Substitutions in a minibinder designed against a DUF2218 domain-containing protein

The target was a DUF2218 domain-containing protein from Alphaproteobacteria, possibly a single domain of it.

Target sequence: MKSEAHIETPKSERYLKQLCKHFQHKVPADYDDQSGWVELPMGRAELLANGSSLTLSLTAQTSEQLEQMQDVVQRHLERFAFREDLDITWKPEPSQ

Starting minibinder sequence: QQRRRRFDRLLRRILRFYYEEIRREFRGNPDAELLIREIFELEFRAVRRAAARAMNEEEEDEELERFNEQLSELLLAFEEYVRQQQQ

Computed backbone of the complex, before any changes:
């Protein structure tokens, strides 16, 4: 089960770092300036930043776990992005 | 004056996110929830005092970023403290 959000923001690299660094205290995670990943108990998040957008790609085994992934990642991103109103829309991706 | 309203709105927005996170993290442990809320309220008052000296919007935003980072670090440390007390 996979979903993706593409978020327009001038602070994409900052948010990527903040998200990955936060979770790194609790779970496996790593990042550089433009990409990162986080392994949560309910699934995996992959992040890509290009200076003007942040792409979040979530993978989980079940729909319920995918919804939990979406909620966790979105809540934390909104906390870091307190100065903006990000448009976070999750779109399903077909698995291969 | 309008700058002050913006600062207060953003500050309350940060606190709302953290209060919702506290409720999730400490569900079933009301004593811990109460304690971390009181610690966050002290930080809230401190950041308002610091921001009163800010000369412009950029300086206010620096205080908000620092406050957000402080709350994040306090929450992480407090979660660890509570976990250790449950041994």
């Amino acid at each position: 089960m996979k979903s993706e959000a593409h978020i327009e923001t001038p602070k994409s690299e900052r948010y990527l770092k903040q998200l990955c660094k936060h979770f790194q205290h609790k779970v496996p995670a790593d990042y550089d300036d433009q990409s990162g990943w986080v392994e949560l108990p309910m699934g995996r998040a992959e992040l890509l930043a290009n200076g003007s957008s942040l792409t979040l790609s979530l993978t989980a085994q079940t729909s319920e776990q995918l919804e939990q992934m979406q909620d966790v990642v979105q809540r934390h991103l909104e906390r870091f992005a307190f100065r903006e109103d990000l448009d976070i829309t999750w779109k399903p991706e077909p698995s291969q | 004056q309008q700058r002050r309203r913006r600062f207060d709105r953003l500050l309350r927005r940060i606190l709302r996110f953290y209060y919702e996170e506290i409720r999730r993290e400490f569900r079933g442990n009301p004593d811990a929830e109460l304690l971390i809320r009181e610690i966050f309220e002290l930080e809230f008052r401190a950041v308002r005092r610091a921001a009163a000296r800010a000369m412009n919007e950029e300086e206010e935003d620096e205080e908000l970023e620092r406050f957000n980072e402080q709350l994040s670090e306090l929450l992480l440390a407090f979660e660890e403290y509570v976990r250790q007390q449950q041994q």

All structures and effects on binding described here were computed, and none was measured.

The first step introduced E21S into helix 1 of the binder, where Glu21 formed a salt bridge with target Arg75. Next to the parent (the best design so far, here the starting one), the variant was predicted to bind about equally well, and it was not kept. Ser21 made a hydrogen bond to target Arg79 instead, which may have compensated for the lost charge pair.

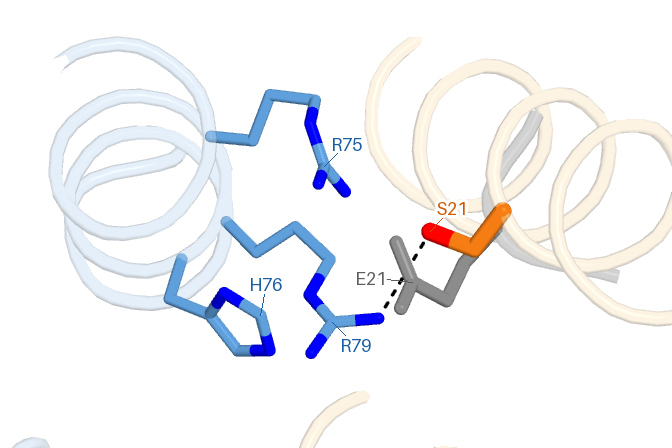
E21S beside target Arg75, His76 and Arg79, with the old side chain in gray, the new one in orange and the target's residues in blue. Each close-up shows one of several predicted models, with close polar atoms joined by dashes; only those that persist from model to model count as bonds in the text.

Step 2 made the substitution L64Y in helix 3, replacing a leucine that lay against target Phe82. By the model's reckoning, the variant was a far weaker binder than the parent, which was retained. No reliable position on the target emerged for it. The larger, more polar tyrosine may not have fitted where leucine met the phenylalanine ring.

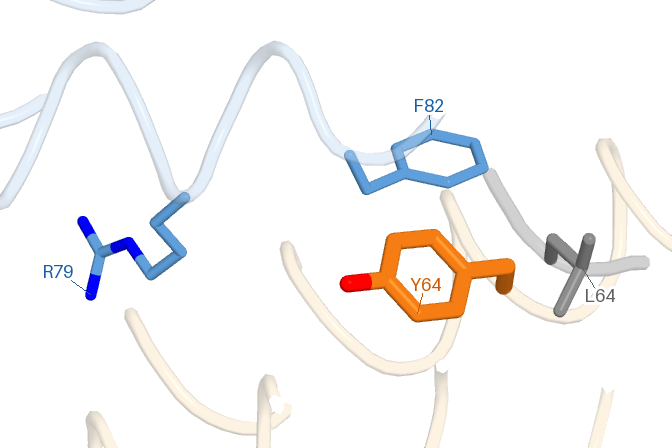
L64Y with target Arg79 and Phe82.

In step 3, F17K replaced a helix 1 phenylalanine that rested on target Glu78 and Arg79. The substitution left predicted binding essentially unaltered and was not adopted. Lys17 touched only Arg79, while binder Glu21 gained a salt bridge with that same arginine. The new charge pair may have offset the loss of the aromatic ring.

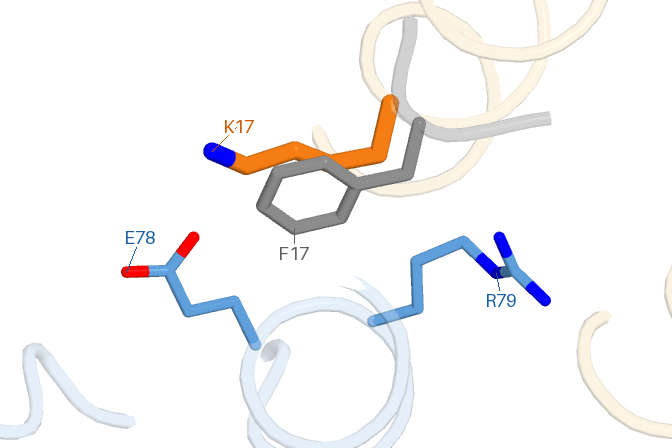
F17K with target Glu78 and Arg79.

Step 4 returned to binder Glu21, the salt-bridge partner of target Arg75, with E21N. With asparagine in place, the binder was expected to hold the target far less well, and glutamate stayed. The complex could not be modelled with confidence. Loss of charge alone was an inadequate explanation, because neutral serine had been tolerated. Asparagine's poor suitability for helices may have contributed.

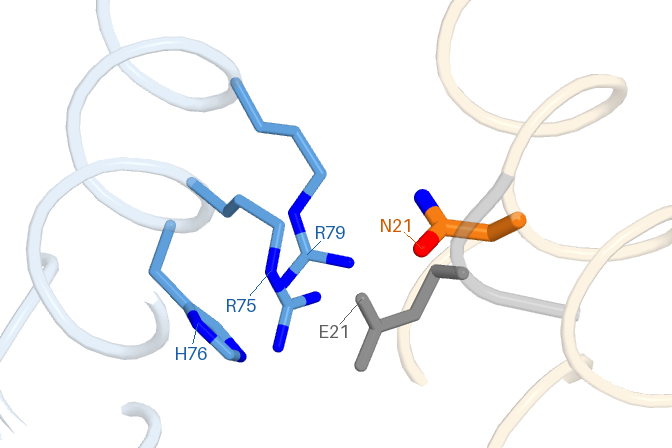
E21N with target Arg75, His76 and Arg79.

Step 5 tested E60L in helix 3, at a glutamate that had no consistent contact with the target. The swap gave a stronger predicted binder, which became the new parent. Leu60 made no lasting contact either, so the interface did not explain the gain. Leucine favors helices and may have steadied the stretch carrying binder Asp61, Leu64 and Glu65.

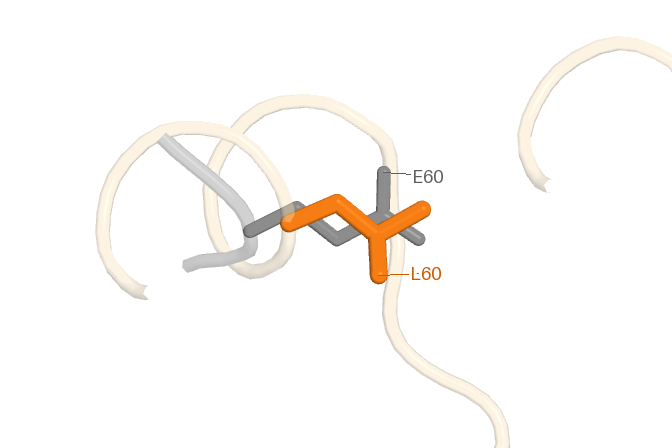
E60L, with no target residue close enough to be drawn.

In step 6, L75Y altered a helix 3 leucine that only grazed target Arg79. Compared with the parent, the variant bound less well in the prediction and was set aside. Tyr75 had no persistent contact with the target. So marginal an interaction hardly accounted for the decline, and the ring may instead have disturbed the binder's own packing.

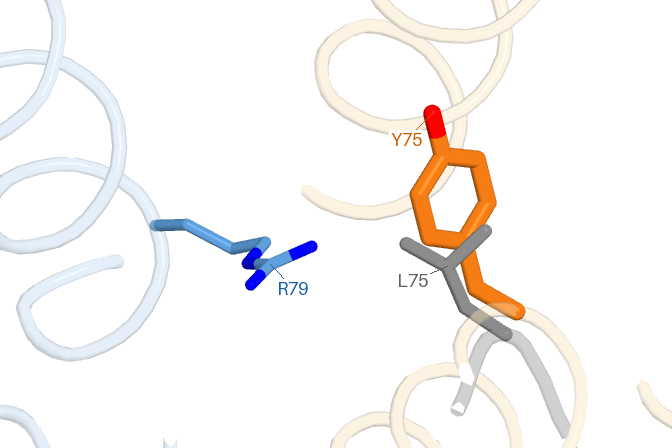
L75Y with target Arg79.

Step 7 introduced E65W in helix 3. In the parent, Glu65 formed salt bridges with target Arg14 and Arg83 and lay against target Phe82. The model rated the variant a much weaker binder, and it was dropped. Its placement on the target was too uncertain for contacts to be assigned. A bulky, neutral ring probably could not stand in for a carboxylate between positively charged side chains.

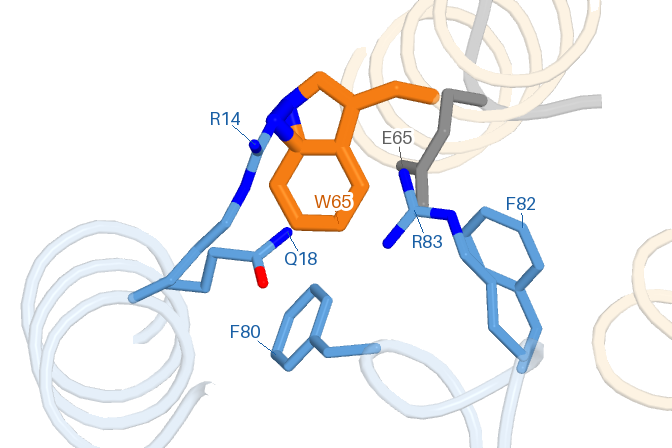
E65W with target Arg14, Gln18, Phe80, Phe82 and Arg83.

Step 8 made R13Q in helix 1. Arg13 reached a target loop, where it hydrogen-bonded to the backbone of Phe82 and Glu84, leaned on Phe82 and formed a salt bridge with Asp85. The substitution produced weaker predicted binding and was not kept. Gln13 merely brushed Phe82. Shorter and uncharged, glutamine apparently could not engage backbone carbonyls and an aspartate together, as arginine's guanidinium group could.

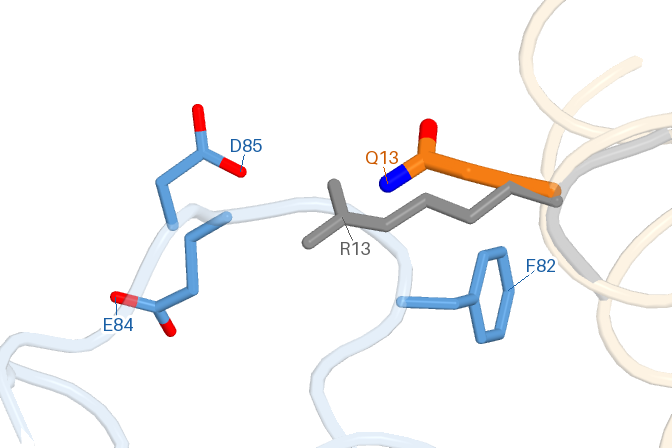
R13Q with target Phe82, Glu84 and Asp85.

In step 9, R13H replaced the same arginine, the binder's link to target Phe82, Glu84 and Asp85. With histidine there, the binder was expected to be far weaker, and Arg13 remained. The prediction did not settle on a trustworthy complex. Histidine is also short and mostly neutral, so both results suggested that this loop required reach and positive charge.

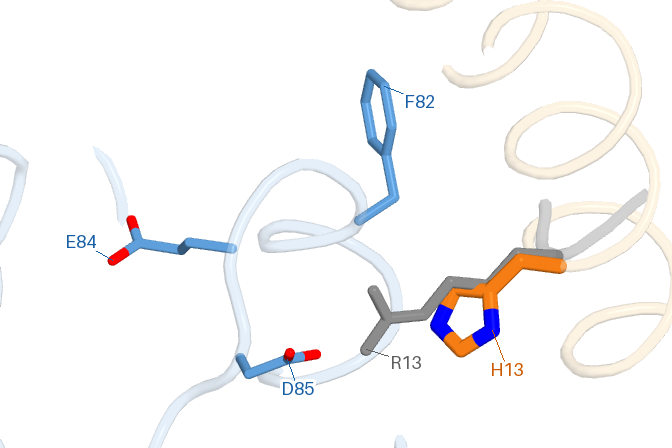
R13H with target Phe82, Glu84 and Asp85.

Step 10 examined R24K in helix 1, where Arg24 lay against target Arg75 despite their like charges. After the exchange, the design ended up a far weaker predicted binder, and the parent stood. No dependable binding arrangement was found. Arginines can stack through their flat guanidinium groups, and lysine may have kept the repulsion while losing that favorable contact.

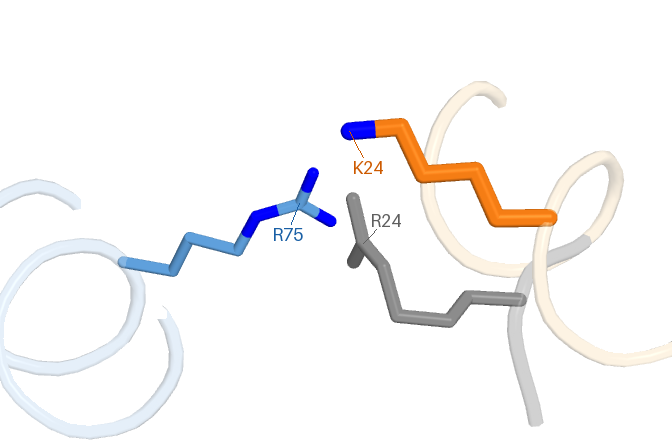
R24K with target Arg75.

Step 11 introduced Y18I in helix 1, replacing a tyrosine that rested on target Arg79. Relative to the parent, the variant was predicted to bind better, and it was carried forward with E60L. Ile18 still touched Arg79, and binder Asn68 and Ser72 gained hydrogen bonds to that arginine. The smaller side chain may have given Arg79 room to settle against these polar groups on helix 3.

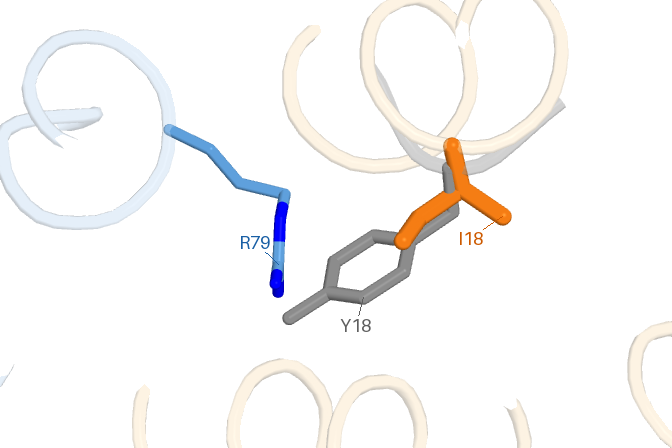
Y18I with target Arg79.

In step 12, S72I replaced the helix 3 serine that now hydrogen-bonded to target Arg79. By the model's estimate, the variant was much weaker than the parent, and it was discarded. Ile72 lay against target Phe80, and binder Asp61 gained a backbone hydrogen bond with target Arg83. However, binder Leu10 and Glu65 lost contact with Phe82, and Ile18 with Arg79. The branched side chain, which had no hydroxyl to offer, seemed to have shifted the fit well beyond its own site.

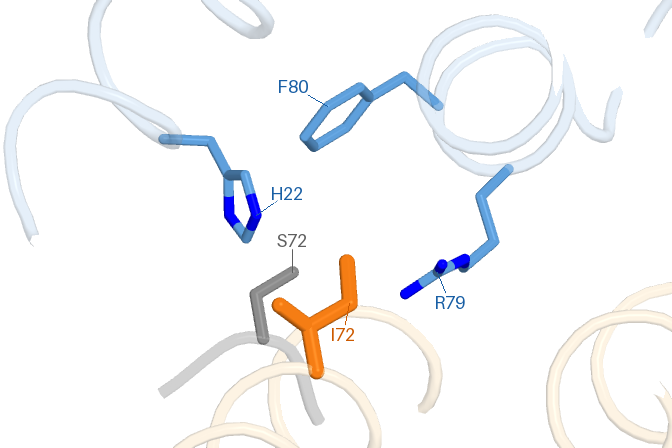
S72I with target His22, Arg79 and Phe80.

Step 13 tested I14L, at a helix 1 isoleucine in contact with target Phe82. The result was tighter predicted binding, and the variant became the parent, now carrying E60L, Y18I and I14L. Leu14 touched the same phenylalanine, so the contacts alone did not explain the improvement. Leucine branches farther from the backbone and may have suited both the helix and the face of the ring better.

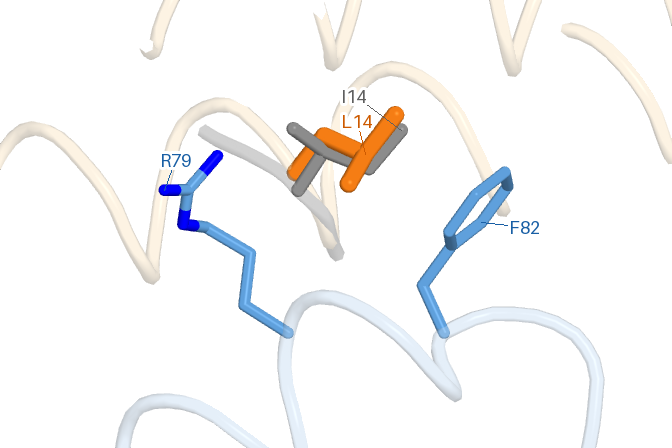
I14L with target Arg79 and Phe82.

Step 14 made E79R in helix 3, where binder Glu79 formed a salt bridge with target Lys26. With the charge reversed, the binder was expected to bind far more weakly, and the substitution was rejected. The new arginine sat close to Lys26, so an attraction had become a repulsion, the most likely cause of the decline.

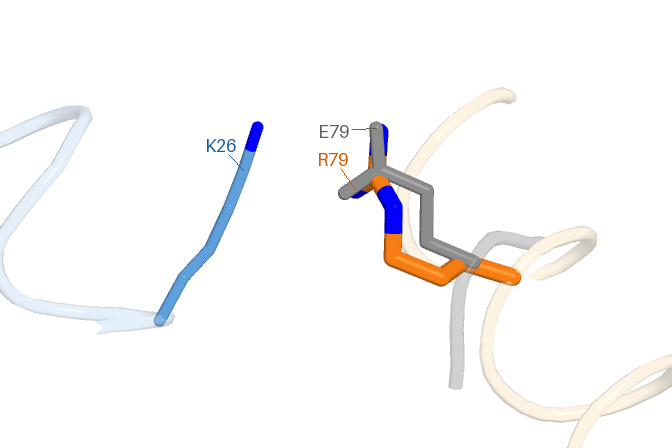
E79R with target Lys26.

In step 15, E65Y revisited the binder glutamate that paired with target Arg14 and Arg83 and touched Phe82. The exchange left a much weaker binder in the prediction, and Glu65 was retained. Tyr65 lay against all of those residues and hydrogen-bonded to Arg83, but the salt bridges were gone and binder Leu10 lost contact with Arg83. Together with E65W, this suggested that aromatic surface could not replace negative charge here.

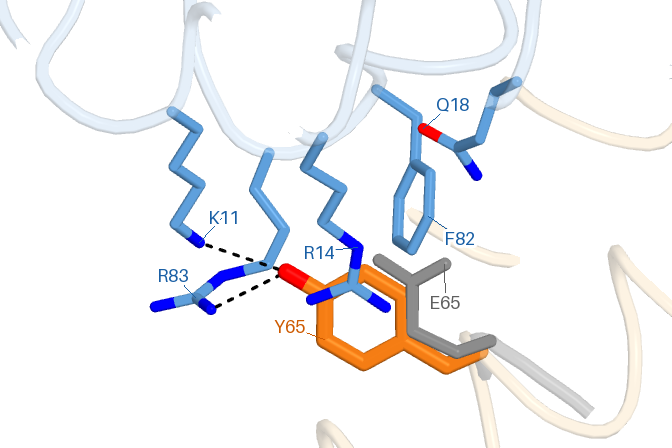
E65Y with target Lys11, Arg14, Gln18, Phe82 and Arg83.

Step 16 introduced R24Y, replacing the binder arginine that lay alongside target Arg75. Set against the parent, the variant was predicted to bind far worse and was not kept. Tyr24 still touched Arg75, and binder Asp61 gained a backbone hydrogen bond with target Arg83, but binder Glu21 lost its salt bridge to Arg75 and Glu65 its contact with Phe82. Since neither lysine's charge nor tyrosine's flat ring had sufficed, arginine's particular geometry may have helped to seat the binder.

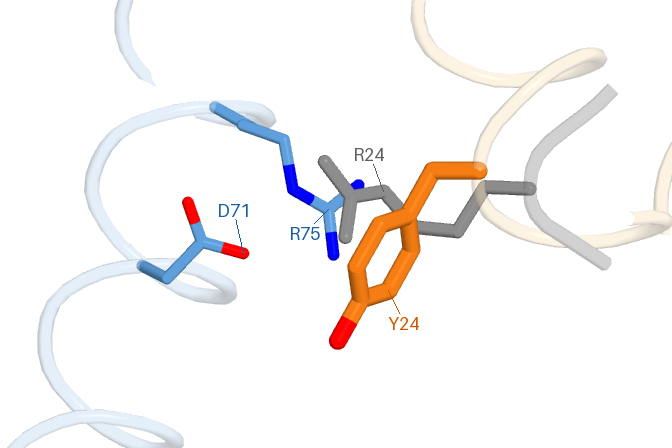
R24Y with target Asp71 and Arg75.

Step 17 tested F17M, at the binder phenylalanine resting on target Glu78 and Arg79. The model judged the variant a weaker binder, and the parent was unchanged. Met17 kept the same partners, leaving no clear explanation in the contacts. A ring was evidently not essential, given the result with lysine in an earlier parent, but methionine may have packed less well without bringing a compensating salt bridge.

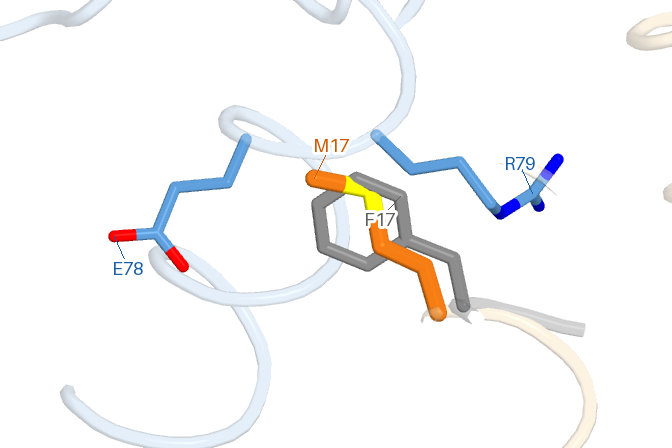
F17M with target Glu78 and Arg79.

In step 18, D61V replaced a helix 3 aspartate that both lay against target Arg83 and formed a salt bridge with it. This produced far weaker computed binding, and Asp61 stayed. Val61 still touched Arg83 but could not pair with its charge, and binder Arg13 no longer leaned on target Phe82. Arg83 therefore appeared to need an acidic partner here, although valine's low helix propensity may also have played a part.

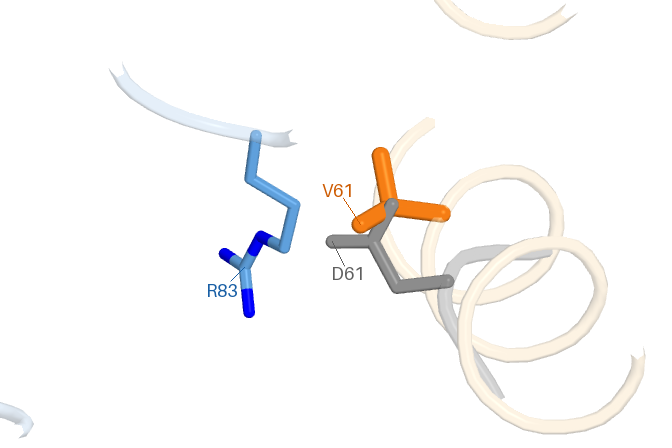
D61V with target Arg83.

Step 19 made R6K in helix 1, at an arginine that only skimmed target Arg83. With lysine in place, the binder was expected to be weaker, and the substitution was not adopted. Lys6 had no regular contact with the target, and binder Glu65 lost its contact with Phe82. The original interaction was too slight to explain much, so the effect may have been indirect.

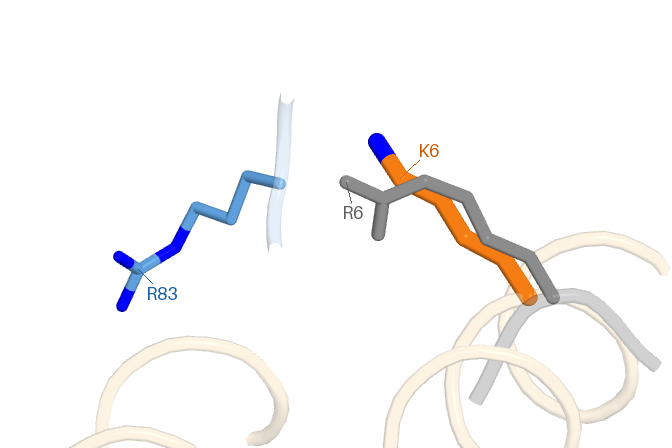
R6K with target Arg83.

The best design overall was the one obtained in step 13. It combined I14L, Y18I and E60L, had a confidently modelled interface and was predicted to bind far better than the starting design.

Final minibinder sequence: QQRRRRFDRLLRRLLRFIYEEIRREFRGNPDAELLIREIFELEFRAVRRAAARAMNEEELDEELERFNEQLSELLLAFEEYVRQQQQ

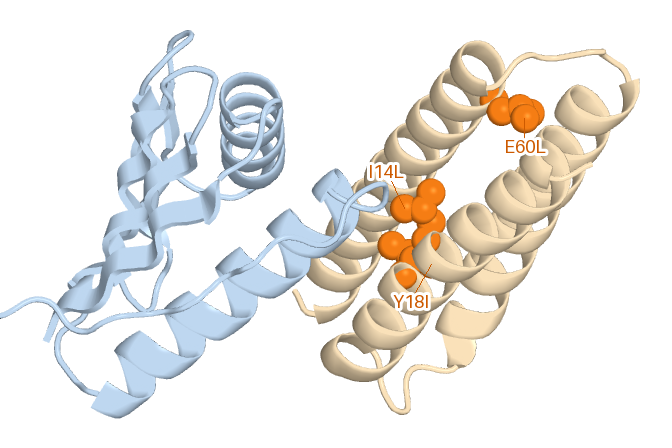
The whole final complex, with the target in pale blue, the binder in pale orange and the side chains that differ from the start as orange spheres.

Taken together, the predictions favored a binder that used helices 1 and 3 to surround target Phe82 with aliphatic side chains, namely Leu10, Leu14 and Leu64, and that answered the nearby charges. The acidic Asp61 and Glu65 served target Arg83, with Glu65 also reaching target Arg14. Binder Glu79 paired with target Lys26, beside the contact of binder Leu76 with target His25 and Lys26. The acidic part of the target loop, at Asp85, favored the long, positive side chain of Arg13.

Around target Arg79, the predictions preferred small polar groups, as in binder Asn68 and Ser72, and isoleucine over tyrosine at binder position 18, even though Ile18 was not among the final design's steady contacts. Phe17 covered target Glu78 and Arg79, with lysine a tolerated alternative and methionine a poorer one. At target Arg75, binder Arg24 was preferred despite its charge, and Glu21 could give way to serine but not asparagine. Away from the main contacts, leucine was favored at binder positions 60 and 75, and arginine at position 6.

The changes to avoid, according to the predictions, were removing or reversing the acidic groups at binder positions 61, 65 and 79, replacing Arg13 or Arg24, and adding bulk at positions 64 and 72. None of the aromatic residues introduced improved predicted binding. The gains came instead from aliphatic substitutions that preserved the charge pairs with the target.